Q: A proline sits beside a tyrosine on a helix of our target, a bacterial HTH cro/C1-type domain-containing protein, and an 84-residue minibinder is modelled against them.

The target is: MAIRPSEKLHDVGEFIRQQRENAQQSIRDLARSAGVSNPYLSQIERGIRRPSADILQQIARALEISAETLYVRAGILDGTPPETSSVPEAINNDERLTPEQKQSLLSVYRSFVGSQETTAPVADPQ

The starting binder is: SPLNNILTPELRVKIRQALRIMREAARRGESADVIAQKVTRFSEENGLFMARHFNRAVNRLWDRLFGGGADDEEEEEEEEELEQ

Folding the sequences together gives this model.
Amino acid sequence: MAIRPSEKLHDVGEFIRQQRENAQQSIRDLARSAGVSNPYLSQIERGIRRPSADILQQIARALEISAETLYVRAGILDGTPPETSSVPEAINNDERLTPEQKQSLLSVYRSFVGSQETTAPVADPQ
Amino acid sequence: SPLNNILTPELRVKIRQALRIMREAARRGESADVIAQKVTRFSEENGLFMARHFNRAVNRLWDRLFGGGADDEEEEEEEEELEQ
């Protein structure tokens, strides 16, 4: 089912609002930090007005989240998975990491990408 | 834009125009949503989304019309100091 453009606009606005509220910021605080007016930010959060990529970048900076996250939700950027090159392979091949650091990173990575499986490599430490 | 750093006479005219739009719409009983759409369209048409003096003036009137609290009072005091 294709998502209509108005649904994407509402989705990014609601996400911005949720992130702002999680950070315990008022609309005034976020608007000041992002350099926009309160009524404009209010319209963005309610999905009434489509912000430009530049405005989204300023909002992301003020919220301390990646601009890519907002671009994907706004439909500006396709959410395409990375090429199939293996992240575990990249971690294992990184000469800057100790074996213990590699194992820790692999454990965290597997936890995040392995849906609901808790195949944590962490054995019960004795 | 150059407008976000300097309060030029041209910017003062645009500020007065936007505030008039907001006050007249409020006097007509238009909702906050309608007023926000009107002033935001004015900002878009004039390239003022990130103009600091413009946004500060709009926010001050917006808070008077629709907001108010201890935090708002602190922000107004800071803006008054900057107007010197």
């Amino acid at each position: 089912m294709a998502i209509r453009p108005s649904e994407k606009l509402h989705d990014v606005g609601e996400f911005i609002r949720q992130q702002r509220e999680n950070a315990q910021q008022s609309i005034r605080d976020l608007a000041r930090s992002a350099g926009v007016s309160n009524p404009y930010l209010s319209q963005i959060e309610r999905g009434i007005r489509r912000p430009s990529a530049d405005i989204l970048q300023q909002i992301a900076r003020a919220l301390e989240i990646s601009a890519e996250t907002l671009y994907v939700r706004a439909g500006i950027l396709d959410g395409t998975p990375p090429e199939t090159s293996s992240v575990p392979e990249a971690i294992n091949n990184d000469e800057r990491l100790t074996p213990e650091q590699k194992q820790s990173l692999l454990s965290v990575y597997r936890s995040f990408v392995g849906s609901q499986e808790t195949t944590a490599p962490v054995a019960d430490p004795q | 834009s150059p407008l976000n750093n300097i309060l030029t006479p041209e910017l003062r005219v645009k500020i007065r125009q936007a505030l008039r739009i907001m006050r007249e719409a409020a006097r007509r009983g238009e909702s906050a949503d309608v007023i926000a759409q009107k002033v935001t369209r004015f900002s878009e048409e004039n390239g003022l989304f990130m103009a600091r003096h413009f946004n500060r003036a709009v926010n001050r009137l917006w808070d008077r019309l629709f907001g108010g609290g201890a935090d708002d009072e602190e922000e107004e005091e800071e803006e008054e100091e900057l107007e010197q």

How should I take your answers?

A: As plausible forecasts: every structure and binding outcome here is computed, not measured. Each round makes substitutions in the working design, the best binder so far, and is judged against it.

Q: Round one changes glutamine 37 to aspartate, in binder helix 2. The glutamine only grazes target Gln43 and Arg49. Would the variant bind more weakly, or more strongly?

A: More strongly, by prediction, so it becomes the working design. Asp37 forms a salt bridge with target Arg49, and that charge pairing probably explains the gain.

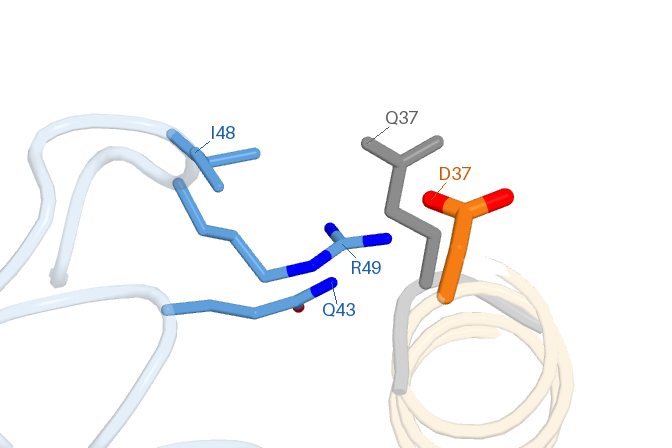
Glutamine 37 to aspartate near target Gln43 and Arg49, with the old side chain gray, the new one orange and target residues blue. The close-ups each come from a single predicted structure, whose polar contacts are dashed; only those that persist from model to model count as bonds in the text.

Q: Binder Met50, in a loop, rests against target Ile55. Can you tell me whether methionine 50 to isoleucine damages the interface?

A: Yes, predicted binding suffers, so methionine stays. Ile50 scarcely reaches target Gly35, Ile55 and Gln58. A side chain branching so near the backbone may fit this loop poorly.

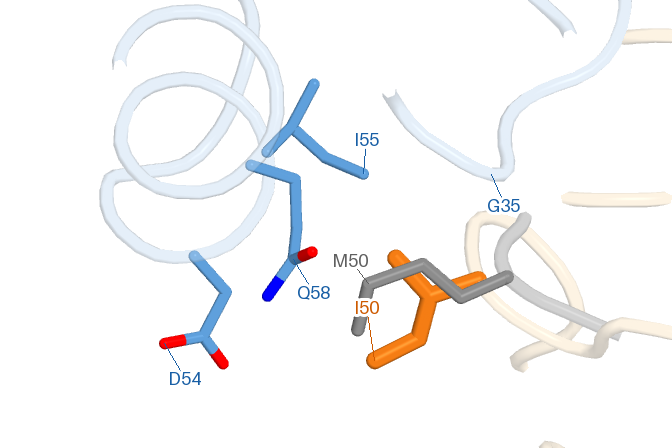
Methionine 50 to isoleucine, near target Gly35, Ile55 and Gln58.

Q: Next come alanine 36 to tyrosine, threonine 40 to valine and phenylalanine 49 to methionine. On the target, the alanine touches Pro39 and Gln43, the phenylalanine touches Tyr40, and the threonine meets all three plus Arg49, hydrogen-bonding to Gln43 and Arg49. True or false: the binder no longer binds as well.

A: True, it is predicted to bind far less well, and the set is dropped. No reliable pose emerges. The bulky tyrosine may crowd the interface, but no substitution is isolated here.

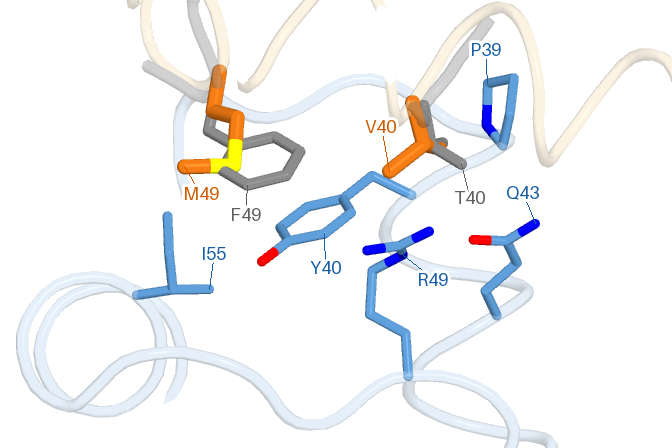
Threonine 40 to valine and phenylalanine 49 to methionine, near target Tyr40, Gln43 and Arg49.

Q: Take valine 39 to glutamate, methionine 50 to serine and glutamate 75 to serine. The valine touches target Pro39, the methionine target Ile55, and the glutamate, in helix 4, nothing consistently. Keep, cut, or indifferent?

A: Cut; modelled binding worsens sharply. Glu39 still touches target Pro39 and hydrogen-bonds to Ser37, while binder Ser50 hydrogen-bonds to target Gln58. Putting a charge against the nonpolar proline may cost more than those bonds repay.

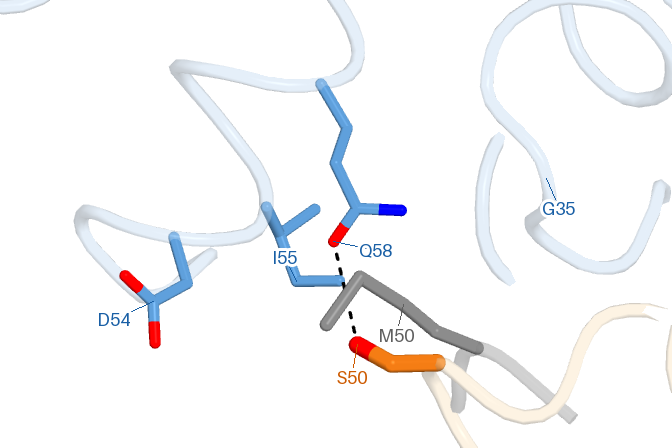
Methionine 50 to serine, near target Ile55 and Gln58.

Q: Binder Asp37 pairs with target Arg49, and Trp62, in binder helix 3, lies against target Asn38 and Pro39. Is binding lost with aspartate 37 to glycine, tryptophan 62 to lysine and, outside the interface, glutamate 75 to lysine?

A: Yes, predicted binding declines steeply, so none is kept. The binder finds no dependable placement, plausibly because a salt bridge and an aromatic cover for the proline vanish together.

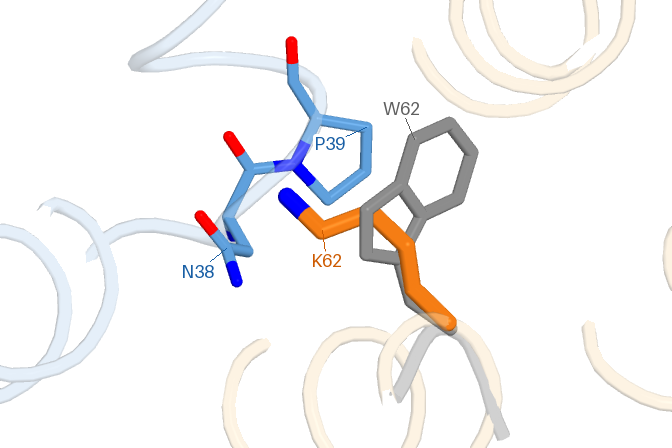
Tryptophan 62 to lysine, laid onto the earlier pose beside target Asn38 and Pro39.

Q: Back to the loop residue touching target Ile55: would methionine 50 to leucine bind more weakly, or more strongly?

A: More strongly, the prediction says, and it joins the working design. Leu50 nestles against target Ile55 and Gln58, though binder Trp62 loses touch with target Asn38. Branching farther out than isoleucine, leucine may sit more comfortably here.

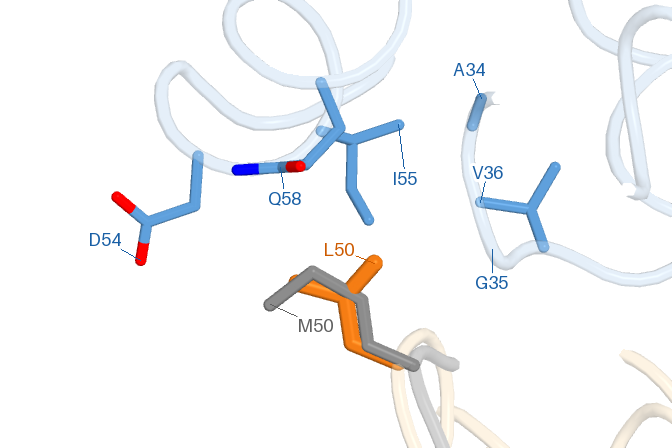
Methionine 50 to leucine, near target Ile55 and Gln58.

Q: Asp63, in binder helix 3, forms a salt bridge with target Arg28. Does aspartate 63 to glutamate damage the interface?

A: No, binding is expected to hold, though aspartate stays. Glu63 trades the bridge for simple contact with target Arg28 and a hydrogen bond to Asn38, which binder Trp62 touches again. These shifts may cancel.

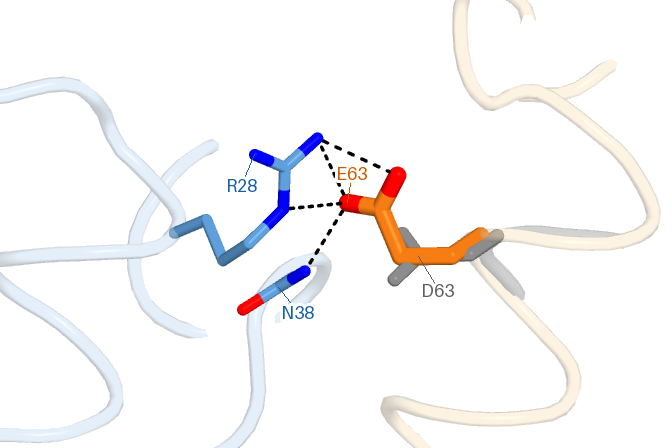
Aspartate 63 to glutamate, near target Arg28 and Asn38.

Q: Now aspartate 33 to glutamate, threonine 40 to valine and phenylalanine 49 to leucine. On the target, the aspartate pairs with Arg46, the threonine touches Tyr40 and Arg49 and hydrogen-bonds to Gln43, and the phenylalanine meets Tyr40. True or false: this binds less well than the working design.

A: False; predicted binding improves, and all three carry forward. Glu33 keeps the salt bridge, Leu49 keeps the tyrosine contact, and Val40 fits against target Pro39, Tyr40, Gln43 and Arg49. Binder Val39 and Val58 ease off the proline. A nonpolar residue may suit position 40, but the credit belongs to the set.

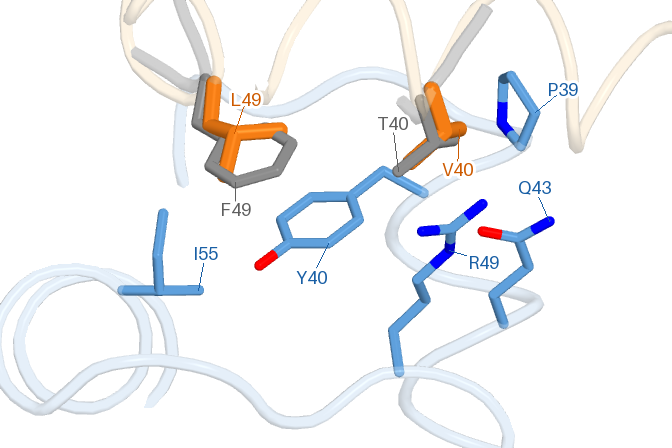
Threonine 40 to valine and phenylalanine 49 to leucine, near target Pro39, Tyr40 and Gln43.

Q: Binder Asp63 now hydrogen-bonds to target Asn38 besides pairing with Arg28. Your call on aspartate 63 to glutamate in this setting: keep, cut, or indifferent?

A: Indifferent; computed binding is flat, and aspartate remains. Glu63 makes both interactions, suggesting there is room for its extra length.

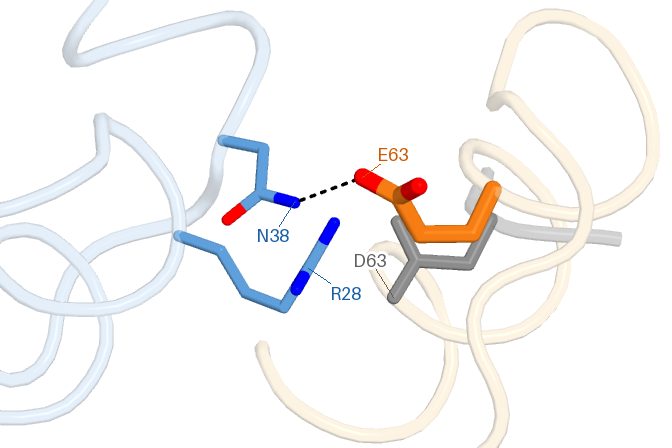
Aspartate 63 to glutamate, beside target Arg28 and Asn38.

Q: Target Arg49 lies near the like charge of binder Arg41 and pairs with binder Glu44, while binder Leu49 touches target Tyr40. Is binding lost with arginine 41 to lysine, glutamate 44 to glutamine and leucine 49 to arginine?

A: Yes, modelled binding falls heavily, and the set is discarded. The pose shifts: the new arginine engages target Tyr40, Glu83 and Glu89, and Gln44 hydrogen-bonds to target Glu83. These gains may not replace the lost bridge to target Arg49.

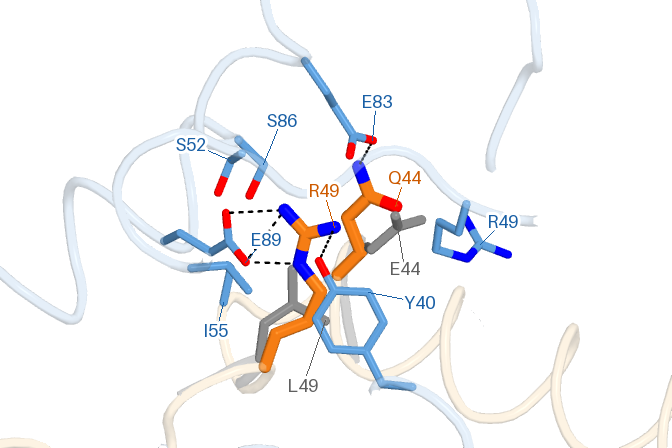
Leucine 49 to arginine and glutamate 44 to glutamine near target Tyr40, Arg49, Glu83 and Glu89, with the old binder laid onto the new pose.

Q: Consider glutamate 44 to aspartate, asparagine 55 to leucine and aspartate 71 to asparagine. The glutamate pairs with target Arg49; Asn55, in binder helix 3, hydrogen-bonds to target Gly35's backbone and touches Val36 and Ser37; binder Asp71 has no lasting partner. Weaker, or stronger?

A: Much weaker, by prediction, so the working design stands. Asp44 retains the bridge, and Leu55 lies along the same target loop, but its side chain cannot hydrogen-bond. That loss is a plausible cause, though not isolated.

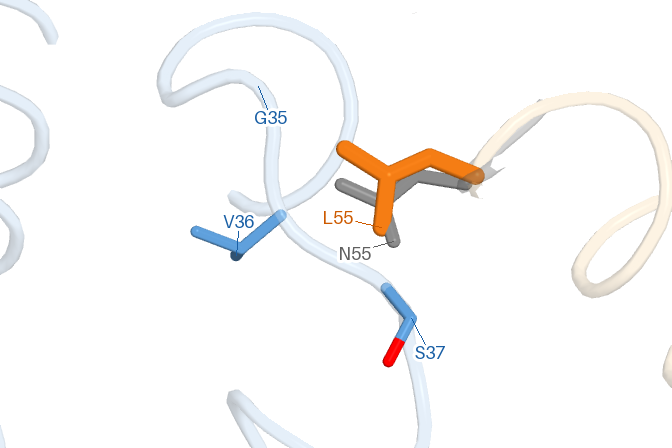
Asparagine 55 to leucine, near target Gly35, Val36 and Ser37.

Q: Binder Ala36 brushes target Pro39 and Gln43, binder Val39 brushes that proline, and binder Val40 presses on target Pro39, Tyr40, Gln43 and Arg49. Do alanine 36 to serine, valine 39 to isoleucine and valine 40 to leucine damage the interface?

A: Yes, predicted binding suffers badly, and none is adopted. Ser36 hydrogen-bonds to target Gln43, but Ile39 has no stable contact and Leu40 loses the proline. Larger side chains may keep helix 2 from seating closely.

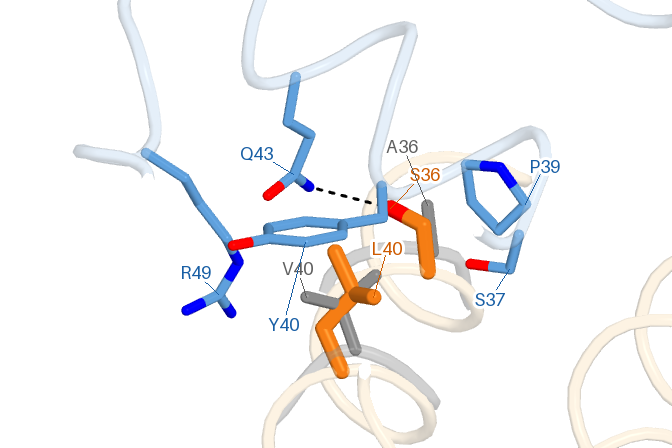
Valine 40 to leucine and alanine 36 to serine, near target Pro39, Tyr40 and Gln43.

Q: Binder Leu50 touches target Ile55 and Gln58. True or false: with leucine 50 to glycine, the binder no longer binds as well.

A: False; it is predicted to bind about as well, though leucine stays. Gly50's backbone hydrogen-bonds to target Gln58, and binder Arg52 settles against target Gly35, perhaps making up for the missing side chain.

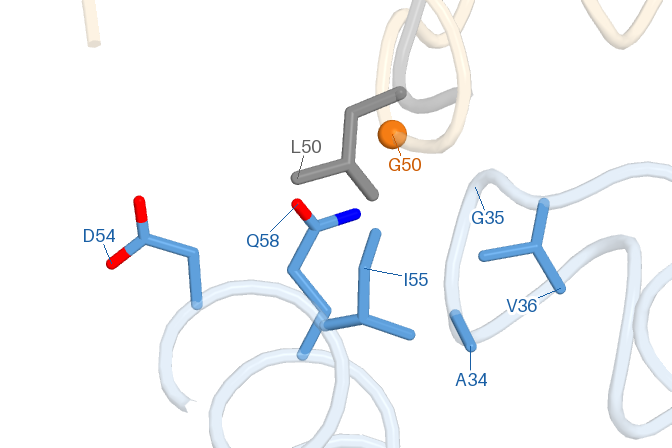
Leucine 50 to glycine, near target Gly35, Ile55 and Gln58.

Q: What about aspartate 63 to asparagine, where the aspartate bonds with target Arg28 and Asn38: keep, cut, or indifferent?

A: Indifferent; expected binding is level, so aspartate remains. Asn63 only skims both partners, which suggests those interactions add little.

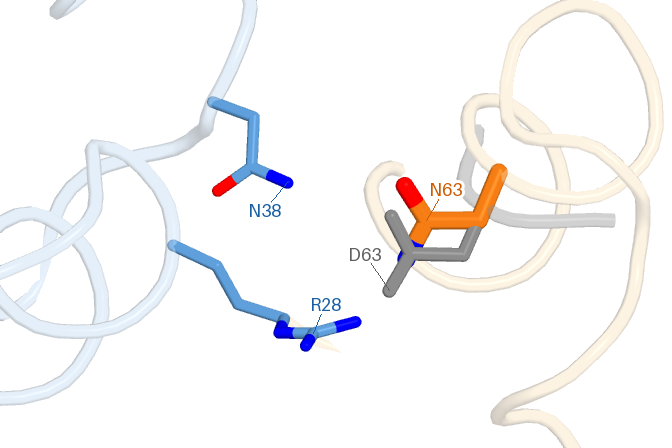
Aspartate 63 to asparagine, near target Arg28 and Asn38.

Q: Binder Ala36 lightly touches target Pro39 and Gln43. Is binding lost with alanine 36 to isoleucine?

A: Yes, predicted binding drops sharply, and alanine stays. Ile36 presses against both residues, but binder Val40 loses them. Bulk here probably wedges the helix away, consistent with the sets containing tyrosine or serine at this position.

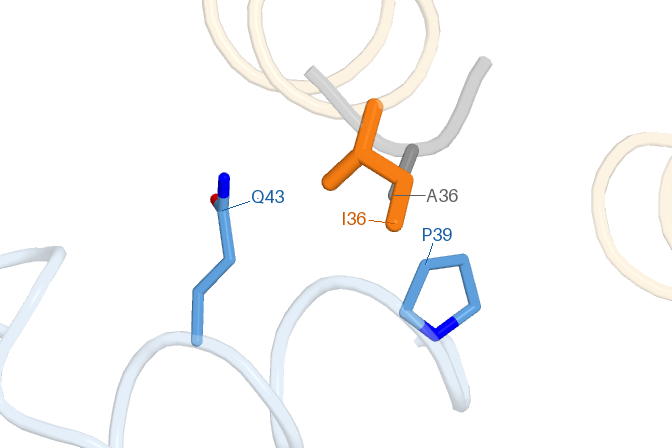
Alanine 36 to isoleucine, near target Pro39 and Gln43.

Q: In helix 3, take valine 58 to serine, asparagine 59 to histidine and tryptophan 62 to valine. On the target, the valine grazes Ser37 and Pro39, the asparagine touches Ser37 and hydrogen-bonds to Asn38's backbone, and the tryptophan covers Pro39. Weaker, or stronger?

A: Far weaker, as modelled, so all are dropped. No trustworthy pose remains to explain it, though disturbing both the backbone bond and the proline's cover could be responsible.

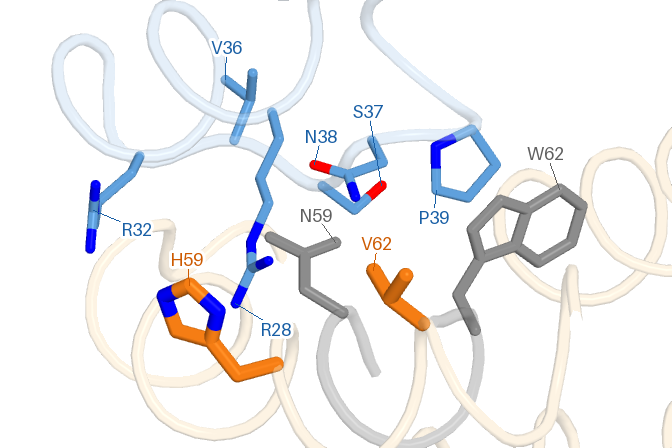
Asparagine 59 to histidine and tryptophan 62 to valine, laid onto the earlier pose near target Ser37, Asn38 and Pro39.

Q: Does asparagine 59 to lysine alone, at that same contact with target Ser37 and Asn38, damage the interface?

A: Yes, computed binding suffers severely, and asparagine stays. The binder's placement becomes uncertain. A long, charged lysine probably cannot reproduce the short amide's fit against the target backbone.

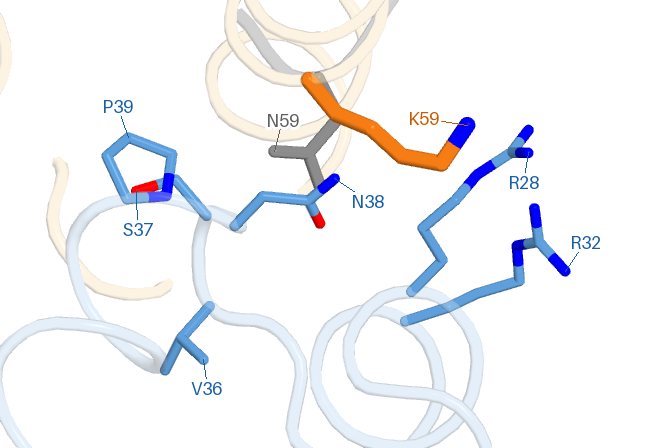
Asparagine 59 to lysine, near target Arg28, Ser37 and Asn38.

Q: Now arginine 41 to glutamine, asparagine 55 to methionine and asparagine 59 to valine. The arginine neighbours target Arg49, and the asparagines hold the target backbone at Gly35 and Asn38. True or false: this binds less well.

A: True, far less well by prediction, and the set is rejected. No convincing pose appears. Losing both backbone-bonding amides likely outweighs any relief of charge repulsion.

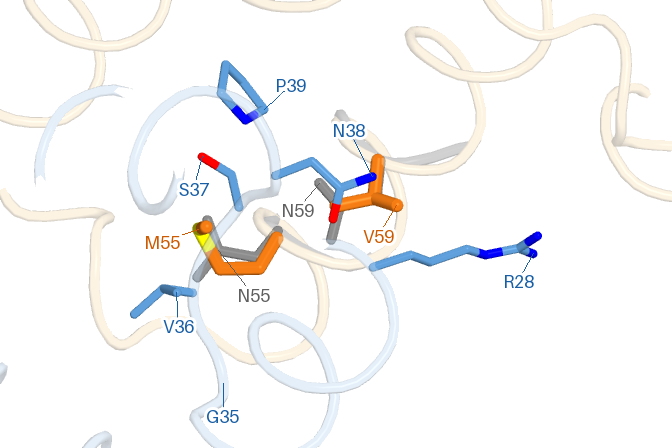
Asparagine 55 to methionine and asparagine 59 to valine, laid onto the earlier pose near target Gly35, Ser37 and Asn38.

Q: Aspartate 71 to glutamate alters a loop residue with no regular target contact. Keep, cut, or indifferent?

A: Indifferent; predicted binding hardly moves, and aspartate stays. Glu71 finds no steady partner either, which is presumably why.

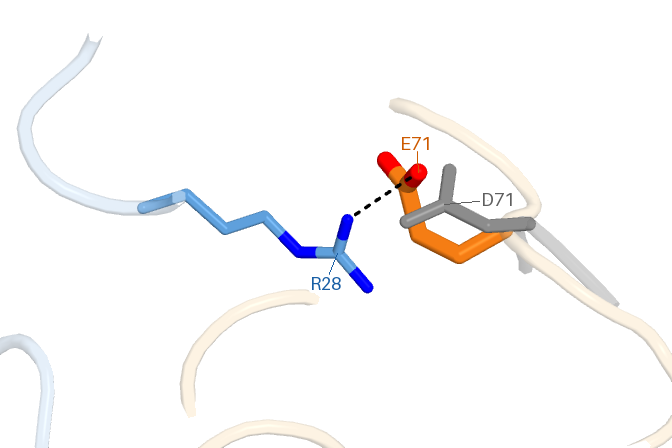
Aspartate 71 to glutamate, shown with target Arg28.

Q: Which design comes out best overall?

A: The one from round eight, predicted to bind far better than the start. It carries Glu33, Asp37, Val40, Leu49 and Leu50.

Its sequence is: SPLNNILTPELRVKIRQALRIMREAARRGESAEVIADKVVRFSEENGLLLARHFNRAVNRLWDRLFGGGADDEEEEEEEEELEQ

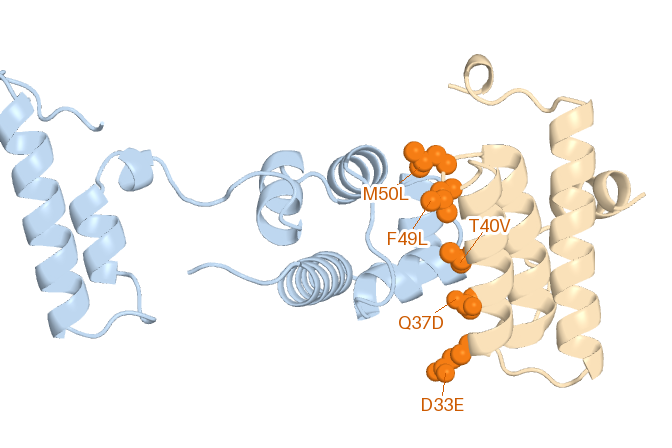
The whole final complex, with the target pale blue, the binder pale orange and side chains that differ from the start as orange spheres.

Q: So what does this target want from a binder?

A: The predictions favor acidic residues along helix 2, with Glu33 facing target Arg46, and Asp37 and Glu44 facing target Arg49. Around target Pro39 and Tyr40, they favor a close nonpolar fit from the binder's tiny Ala36, compact Val40, Leu49 and aromatic Trp62. They also favor binder Asn55 and Asn59, whose amides bond to the target backbone. Of these positions, only 36, 37 and 59 are tested alone; the rest are inferred from grouped substitutions.

Binder position 50 takes leucine or glycine, and position 63 takes aspartate, glutamate or asparagine. The predictions argue against bulk at 36, isoleucine at 50 and replacing Asn59, and more tentatively against a charge at 39 or giving up Asn55, Trp62 or the acids facing target Arg49.